The site on this target, a putative glycosyl hydrolase family 98 carbohydrate-binding module from an unclassified Pseudomonas, poses a problem of mixed chemistry. Its strands expose aromatic rings beside glutamines and an arginine, while its loops present prolines, serines and aspartates. A binder must cover the nonpolar patches without stranding the polar groups between them.

Target sequence: MNTKLIDETTFDEEEWNGWYADSAYPMEIVKQGSRYYAQPGPTSPSAIAVLTKHFSLKHGEEHLFQLRYKATVDAWYTLYFDQRTLTSVELKKTSEATISVPFKLVESEGGPGSLRIQIQPPPDSRNDAVAIDTLYLAAVSR

The starting design is a 65-residue minibinder with three helices: MSLAEEFKRLYEEAKEEFKKDKSPQVKAFLDFNGKQFRDYVDSDEDLRALIQKLAFFIRKYRESQ

The two are predicted to dock like this:
């Protein structure tokens, strides 16, 4: 089994690497110690983290998307390719964890499209309740 | 009951559960989840995912009271 890196984003140096926020839910990058995190910004009306990046991926190939994060509350993580839900799961409160989502695109989804991350903590959460350390996308082959 | 009717029932339950909290964050939460139902549901699996998410938040809110 081989993985071929497509994209890795660590937010180092406050670099978004093509990820962008929904304008309704502004995001920021903060440095904590030696690490950088993407999280909802102080002016955001909610602690909902939404990030999108465009990719051109091949249908039929297996892909792996990984989210490395920390959270002070349990939250809900949804990953979309265009309009299709790739995963929708609880994220547990943690000082650090990685969650992995394997997926394949159907024929109609091959070529230009987008991955969109949505992380939603409970409605009374602080805007720094969930922070994203790394986003990773690879193709998996045999 | 259809999955769309189940989502709508849970959405109304969330509104009732959260109504004592008038914060902008609760409003943004409800608006966001309502928009997801309108904009991103193409299949029964998408709708089940939204239902599970909404049930999770209702439970978490109750536990925090």
């Amino acid at each position: 089994m081989n993985t071929k890196l497509i994209d890795e984003t660590t937010f180092d140096e406050e670099e978004w690497n093509g990820w962008y926020a929904d304008s309704a839910y502004p995001m920021e990058i903060v440095k904590q110690g030696s690490r950088y995190y993407a999280q909802p910004g102080p002016t955001s009306p909610s602690a909902i983290a939404v990030l999108t990046k465009h990719f051109s991926l091949k249908h039929g190939e297996e892909h792996l998307f990984q989210l490395r994060y920390k959270a002070t509350v349990d939250a809900w993580y949804t990953l979309y390719f265009d309009q299709r839900t790739l995963t929708s799961v609880e994220l547990k409160k943690t000082s650090e964890a990685t969650i992995s989502v394997p997926f394949k695109l159907v024929e109609s989804e091959g070529g230009p499209g987008s991955l969109r991350i949505q992380i939603q903590p409970p409605p009374d959460s602080r805007n720094d309740a969930v922070a994203i350390d790394t986003l990773y996308l690879a193709a998996v082959s045999r | 009951m259809s999955l769309a009717e189940e989502f709508k029932r849970l959405y109304e339950e969330a509104k009732e559960e959260f109504k004592k909290d008038k914060s902008p964050q609760v409003k943004a939460f409800l608006d966001f989840n309502g928009k997801q139902f309108r904009d991103y549901v193409d299949s029964d699996e998408d709708l089940r995912a939204l239902i599970q998410k909404l049930a999770f938040f209702i439970r978490k809110y109750r536990e925090s009271q």

All structures and outcomes here come from structure prediction, and none from a binding experiment. Each step mutates the parent sequence, the best design up to that point, and is judged against it. Mutated residues belong to the binder, and the partners named for them belong to the target.

## Step 1: Q25K and K53Y

Gln25, on helix 2, grazes the target loops around Pro45 and Ser125. Lys53, on helix 3, lies against Trp76 and hydrogen-bonds to Gln120. The variant is a much poorer predicted binder and is dropped. It has no reliable pose, so contacts cannot explain the loss.

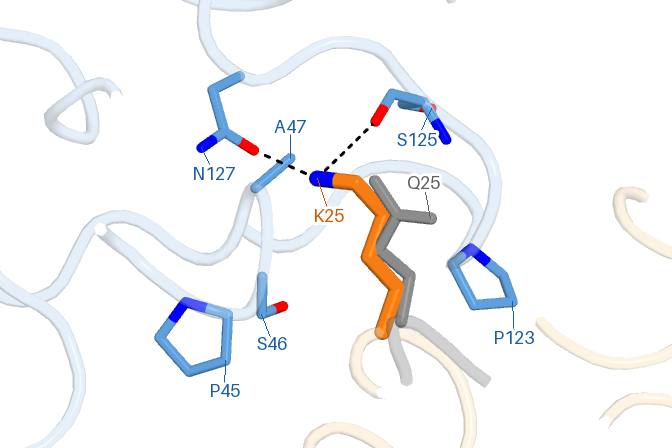
Q25K near target Pro45, Pro123, Ser125 and Asn127, with the old side chain gray, the new one orange and the target's residues blue. Dashes in these pictures mark polar contacts in a single prediction; the text counts only contacts that most of the models share.

## Step 2: F32S and S64Y

Phe32, on helix 2, covers target Tyr25, Ile48, Val50, Gln118 and Gln120, while Ser64, late in helix 3, brushes Asp124. The pair underperforms badly in silico, with no dependable placement on the target. Serine probably leaves the patch beneath the ring uncovered, although Tyr64 may contribute.

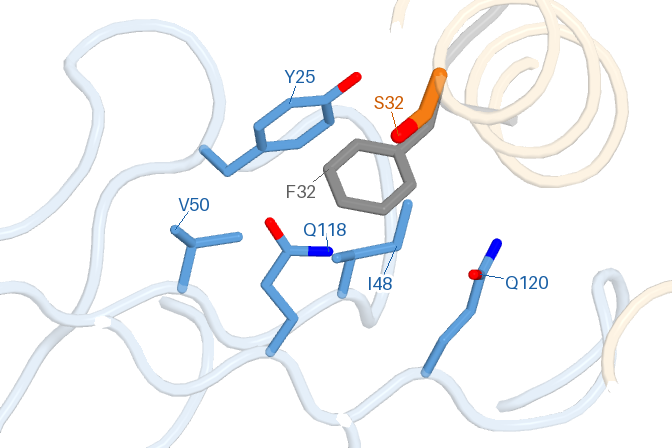
F32S, laid onto the parent's pose, with target Tyr25, Ile48, Val50, Gln118 and Gln120.

## Step 3: A28V and F56A

Ala28, on helix 2, rests against Pro45, and Phe56, on helix 3, spans Asp74, Ala75, Trp76 and Glu90. The result is a far poorer predicted binder whose position is uncertain. Losing the broad ring is a plausible cause, but so is crowding by valine.

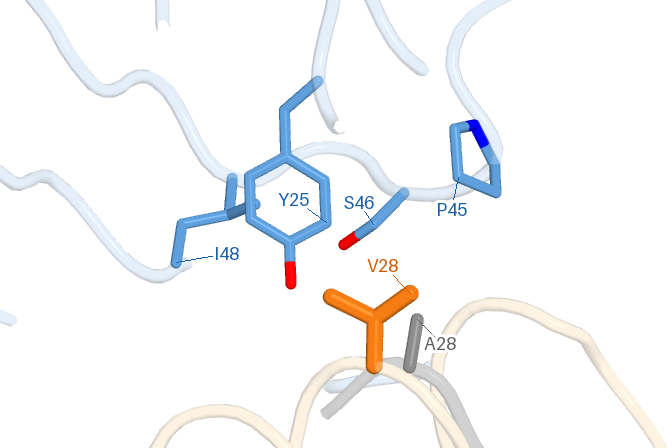
A28V with target Tyr25, Pro45, Ser46 and Ile48.

## Step 4: F29Y, F32A, D39E and F57H

On helix 2, Phe29 meets Gln120 and Pro123, Phe32 covers the Ile48 patch, and Asp39 skims Gln83. Phe57, on helix 3, contacts Trp76 and Gln120 through Pro122. In silico, this combination underperforms by a wide margin. Tyr29 and Glu39 keep their partners, but Ala32 hardly reaches the target, and His57 trades Trp76 for backbone hydrogen bonds to Gln120 and Pro121. Binder Asp21 also approaches the like-charged Asp124. Lost aromatic packing is a likely contributor.

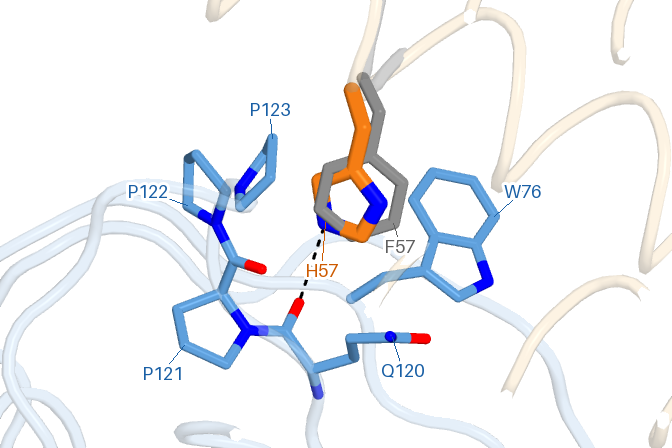
F57H with target Trp76, Gln120 and Pro121 to Pro123.

## Step 5: Q25R, D42K, Q52E and K53Q

Gln25 only grazes the target loops, and Asp42, in the binder loop after helix 2, brushes Gln83. Gln52 and Lys53 both lie against Trp76, the lysine also bonding to Gln120. The variant is a better predicted binder and becomes the parent sequence.

Arg25 hydrogen-bonds to Asn127 and the Ser125 backbone, and Lys42 settles against Gln83. Glu52 and Gln53 retain Trp76, with Gln53 bonding to Thr78 while binder Asn33 takes up Gln120. Arginine's reach and multiple donors seem suited to the polar loop, but no mutation can be credited individually.

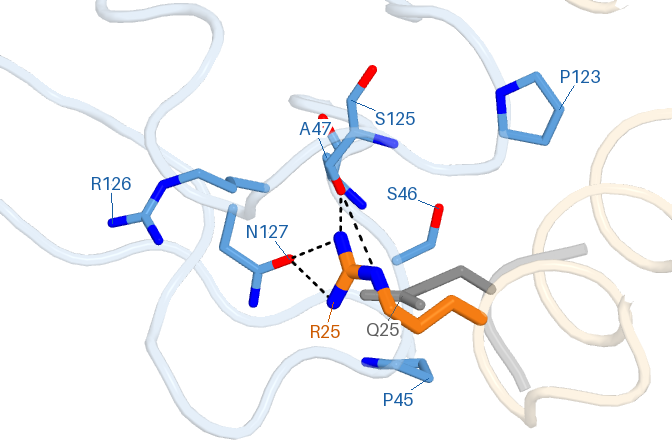
Q25R with target Pro45, Ser46, Pro123, Ser125 and Asn127.

## Step 6: R25M, F29Y, Q36E and D46S

Arg25 bonds to Ser125 and Asn127, and Phe29 contacts Ile48 and Pro123. Gln36, on helix 2, hydrogen-bonds to Tyr80 and Gln118, as Asp46, on helix 3, does to Thr85. Together the mutations give a much poorer predicted binder. Met25 touches Ser46 and Asp124 but cannot replace arginine's bonds, and Glu36 exchanges its partners for a salt bridge with Arg116, which loses its bond to binder Tyr40. Tyr29 spreads over the prolines, and Ser46 of the binder keeps Thr85. The disrupted polar pairings may account for the decline.

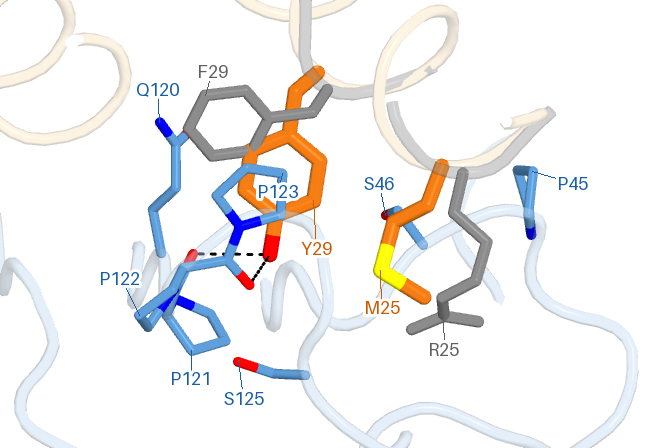
R25M and F29Y with target Pro45, Ser46, Gln120 to Pro123 and Ser125.

## Step 7: F29L, Y40K, L50P and Q53D

Phe29 sits against Ile48 and Pro123. Tyr40, in the binder loop, contacts Tyr80, Gln83 and Arg116, bonding to the last. Leu50, on helix 3, skims Tyr80, and Gln53 bridges Trp76 and Thr78. This set underperforms severely in silico. Leu29 keeps its partners and Asp53 switches from Thr78 to Gln120, but Lys40 brings positive charge close to Arg116. That repulsion and a proline within a helix are both plausible liabilities.

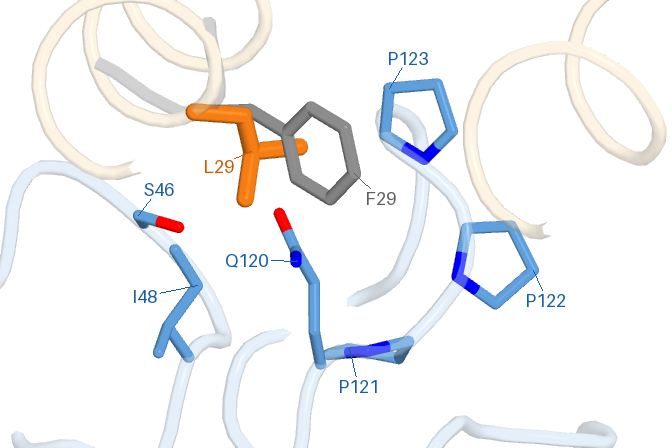
F29L with target Ser46, Ile48 and Gln120 to Pro123.

## Step 8: F32V

Phe32 covers the patch from target Tyr25 and Ile48 across to Gln118 and Gln120. With valine, predicted binding is about level, and the parent sequence stays. Val32 gives up Val50 and Gln118 but holds the rest, while binder Phe29 gains Gln120 and Pro122. The neighboring ring may compensate for the smaller side chain.

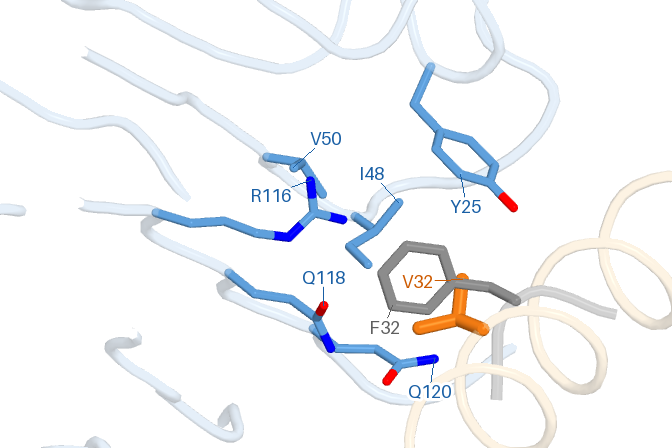
F32V with target Tyr25, Ile48, Val50, Gln118 and Gln120.

## Step 9: V26S and F29Y

Val26, on helix 2, lightly touches Pro123, and Phe29 contacts Ile48 and Pro123. The variant neither outperforms nor underperforms appreciably in silico and is not kept. Ser26 remains marginal, whereas Tyr29 adds Ser46, Pro121 and Pro122 and bonds to the Pro121 backbone. Losses elsewhere, of the binder's Gln36 bond to Gln118 and its Phe57 contact with Pro121, may offset this.

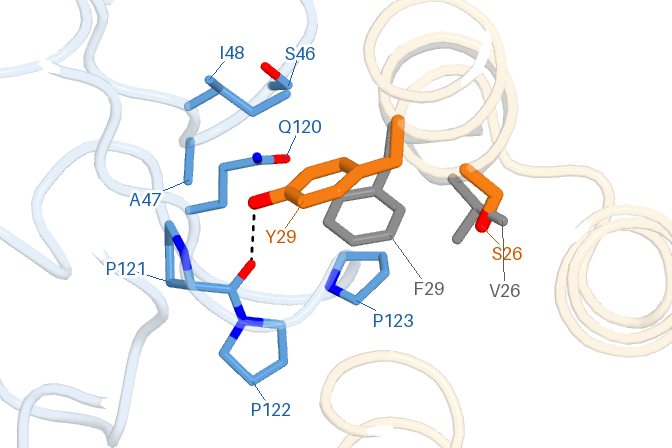
F29Y and V26S with target Ser46, Ile48 and Gln120 to Pro123.

## Step 10: V26Q, F29N, K42Y and R59M

Val26 brushes Pro123, Phe29 lies against Ile48 and Pro123, Lys42 meets Gln83, and Arg59, on helix 3, skims Glu90. A far poorer predicted binder results, without a credible pose. Small, polar asparagine may be a weak substitute for the ring, but the cause is unresolved.

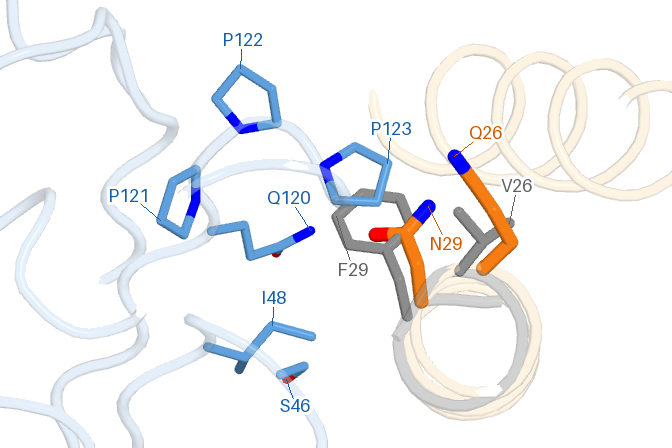
F29N and V26Q with target Ser46, Ile48 and Gln120 to Pro123.

## Step 11: Q36E

Gln36 hydrogen-bonds to Tyr80 and Gln118. This mutation alone makes the design a much poorer predicted binder. Glu36 keeps Tyr80 and forms a salt bridge with Arg116, but loses Gln118. That bond also disappears in step 9 without an overall penalty, so the likelier cost is shielding a charge from water, which the salt bridge may not repay. The same mutation could explain much of step 6.

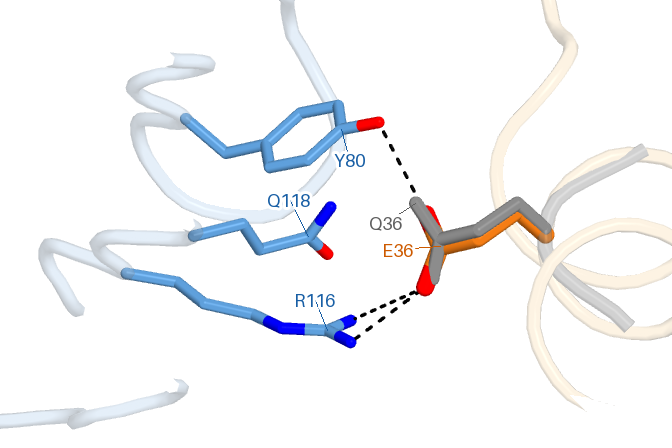
Q36E with target Tyr80, Arg116 and Gln118.

## Step 12: R25Q, F32P, Y40N and E52R

Arg25 bonds to Ser125 and Asn127, Phe32 covers the Ile48 patch, Tyr40 contacts Tyr80, Gln83 and Arg116, and Glu52 lies against Trp76. The variant underperforms heavily in silico. Arg52 keeps Trp76, but Gln25 meets only Pro123, Asn40 only Gln83, and Pro32 scarcely reaches target Tyr25. Binder Phe29 also loses its packing, consistent with proline disturbing helix 2.

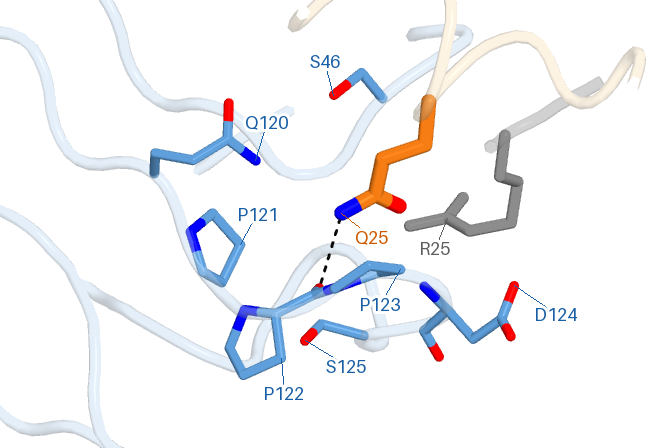
R25Q with target Ser46 and Gln120 to Ser125.

## Step 13: V26L and F32H

Val26 grazes Pro123, and Phe32 occupies the patch around Ile48. The result is a comparable predicted binder, so the parent sequence is retained. Leu26 makes fuller contact with Pro123. His32 stays against Ile48 and hydrogen-bonds to target Tyr25 and Gln118, suggesting that this partly polar patch can accommodate a polar ring.

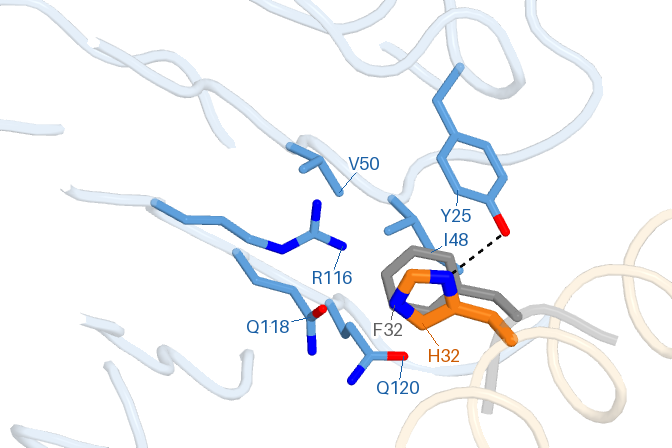
F32H with target Tyr25, Ile48, Val50, Gln118 and Gln120.

## Step 14: E45R

Glu45, at the start of helix 3, has no persistent target partner. Reversing its charge leaves performance in silico essentially unchanged, and the mutation is not adopted. Arg45 also finds no partner, which probably explains the indifference.

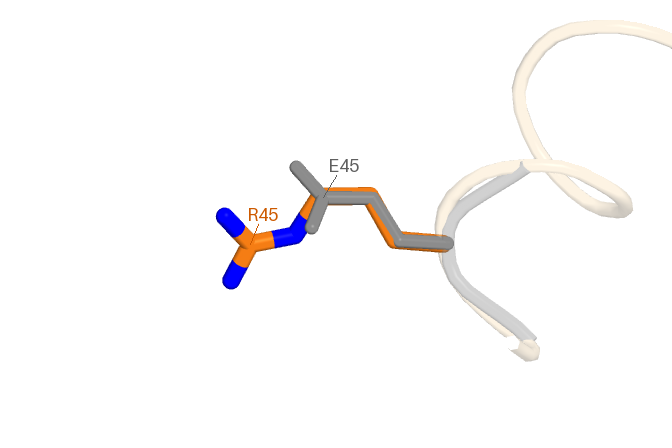
E45R, with no target residue close enough to be drawn.

## Step 15: F32R and Y40F

Phe32 covers the Ile48 patch, and Tyr40 lies against Tyr80, Gln83 and Arg116, bonding to the arginine. The double mutant is a poorer predicted binder. Arg32 hydrogen-bonds to target Tyr25 and Gln120 but abandons the nonpolar contacts, while Phe40, lacking the hydroxyl, merely brushes Gln83. Either loss could be responsible.

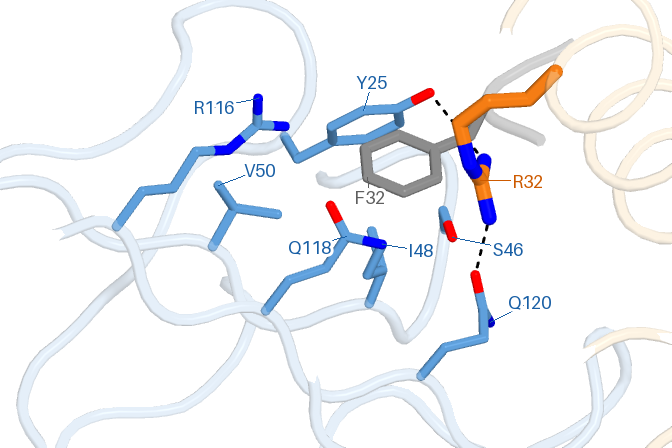
F32R with target Tyr25, Ile48, Val50, Arg116, Gln118 and Gln120.

## Step 16: F29Y and A49L

Phe29 contacts Ile48 and Pro123, and Ala49, on helix 3, only skims Thr85 and Ser88. This pair outperforms the parent sequence in silico and replaces it. Tyr29 again extends across Ser46, Ile48 and the prolines, bonding to the Pro121 backbone, and Leu49 reaches Ser88. Binder Ser64 gains a bond to Asp124. Since F29Y with V26S was neutral, leucine's extra bulk may matter, but neither mutation is tested alone.

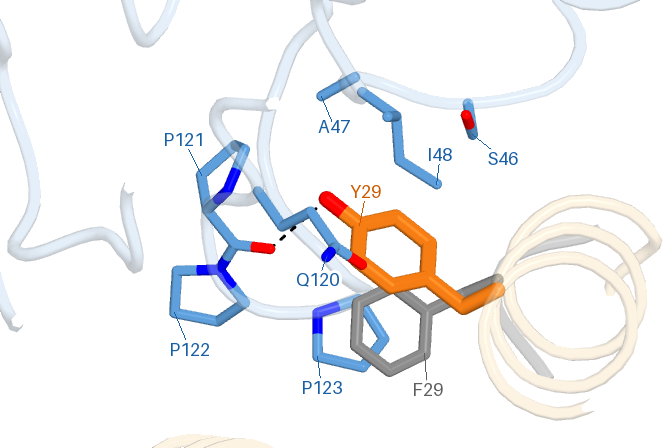
F29Y with target Ser46, Ile48 and Gln120 to Pro123.

## Step 17: F18M

Phe18, on helix 1, rests against Pro123. Methionine gives a better predicted binder, which becomes the parent sequence. Met18 itself has no lasting target contact, but binder Arg25 gains Pro123 and a bond to the Pro45 backbone, and Tyr29 gains Gln120. Although binder Ala28 loses its contacts, removing the ring may let these neighbors seat more favorably.

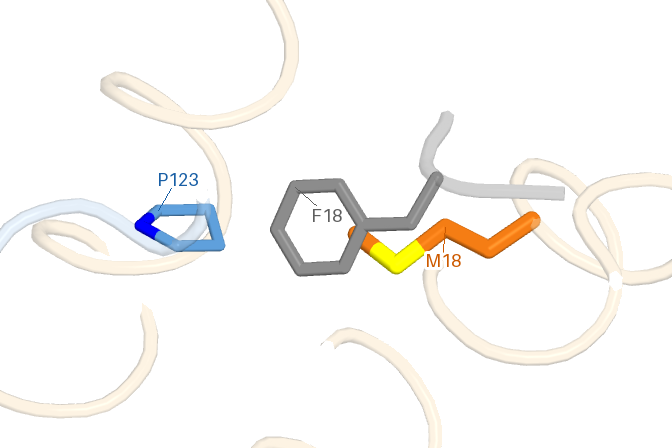
F18M with target Pro123.

## Step 18: V26S and F32V

Val26 now has no regular partner, while Phe32 contacts target Tyr25, Ile48, Gln118 and Gln120. In silico, the variant underperforms and is discarded. Ser26 stays clear of the target, Val32 loses both glutamines, and binder Arg25 loses its bond to Pro45. Valine was tolerated in step 8, so its effect may depend on its neighbors, including the new serine.

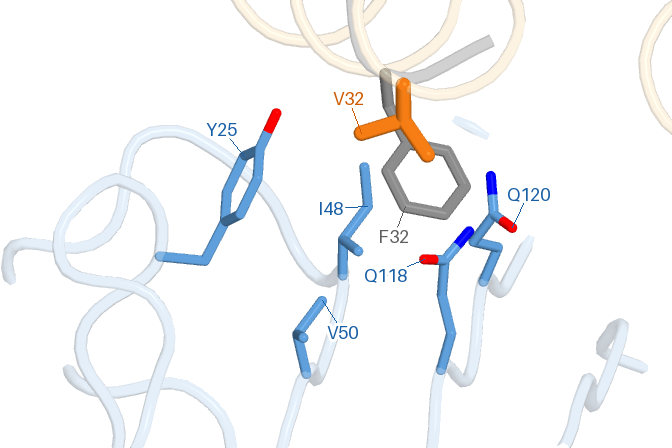
F32V with target Tyr25, Ile48, Val50, Gln118 and Gln120.

## Step 19: S2T and G34K

Neither Ser2, at the amino terminus, nor Gly34, on helix 2, engages the target consistently. The variant is about as good a predicted binder as the parent sequence, which is retained. Both new side chains also lack partners, and the loss of binder Arg25's bond to Pro45 has little apparent effect.

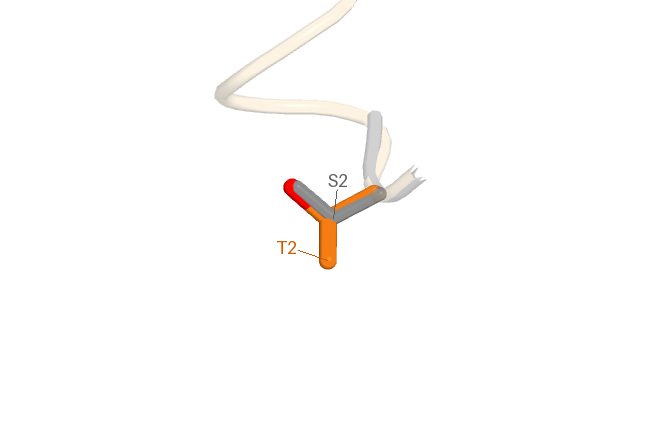
S2T, with no target residue close enough to be drawn.

## The final design

The best design is that of step 17, carrying F18M, Q25R, F29Y, D42K, A49L, Q52E and K53Q. It is a far better predicted binder than the starting design, and its interface is modelled with confidence.

Final sequence: MSLAEEFKRLYEEAKEEMKKDKSPRVKAYLDFNGKQFRDYVKSDEDLRLLIEQLAFFIRKYRESQ

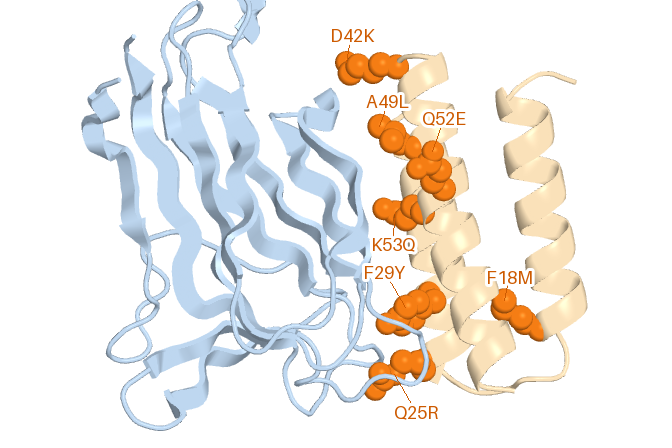
The final complex, with the target pale blue, the binder pale orange and side chains that differ from the start as orange spheres.

## What the predictions favor

Helices 2 and 3 and the loop between them carry the interface. On helix 2, the predictions favor Arg25 bonding to the target's Pro45 and Ser125 backbones and to Asn127, and Tyr29 covering the prolines while bonding to their backbone. Position 32 is well served by phenylalanine over the Ile48 patch, with histidine or valine tolerated in some backgrounds. Position 36 calls for neutral glutamine between Tyr80 and Gln118. In the binder loop, Tyr40 offers Arg116 both a ring and a hydroxyl, and Lys42 meets Gln83.

On helix 3, the favored design places Asp46 at Thr85, Leu49 at Ser88, Glu52, Gln53 and Phe56 around Trp76, and Phe57 at Pro123. On helix 1, methionine is preferred to phenylalanine at position 18, apparently indirectly. Only the preferences at positions 18 and 36 rest on decisive single mutations.

The clearest thing to avoid is glutamate at position 36, despite its salt bridge. Combined mutations also argue against very small residues at 32 or 56, positive charge beside Arg116, and proline within the helices. Changes at positions 2, 34 and 45, which lack target partners, make little predicted difference.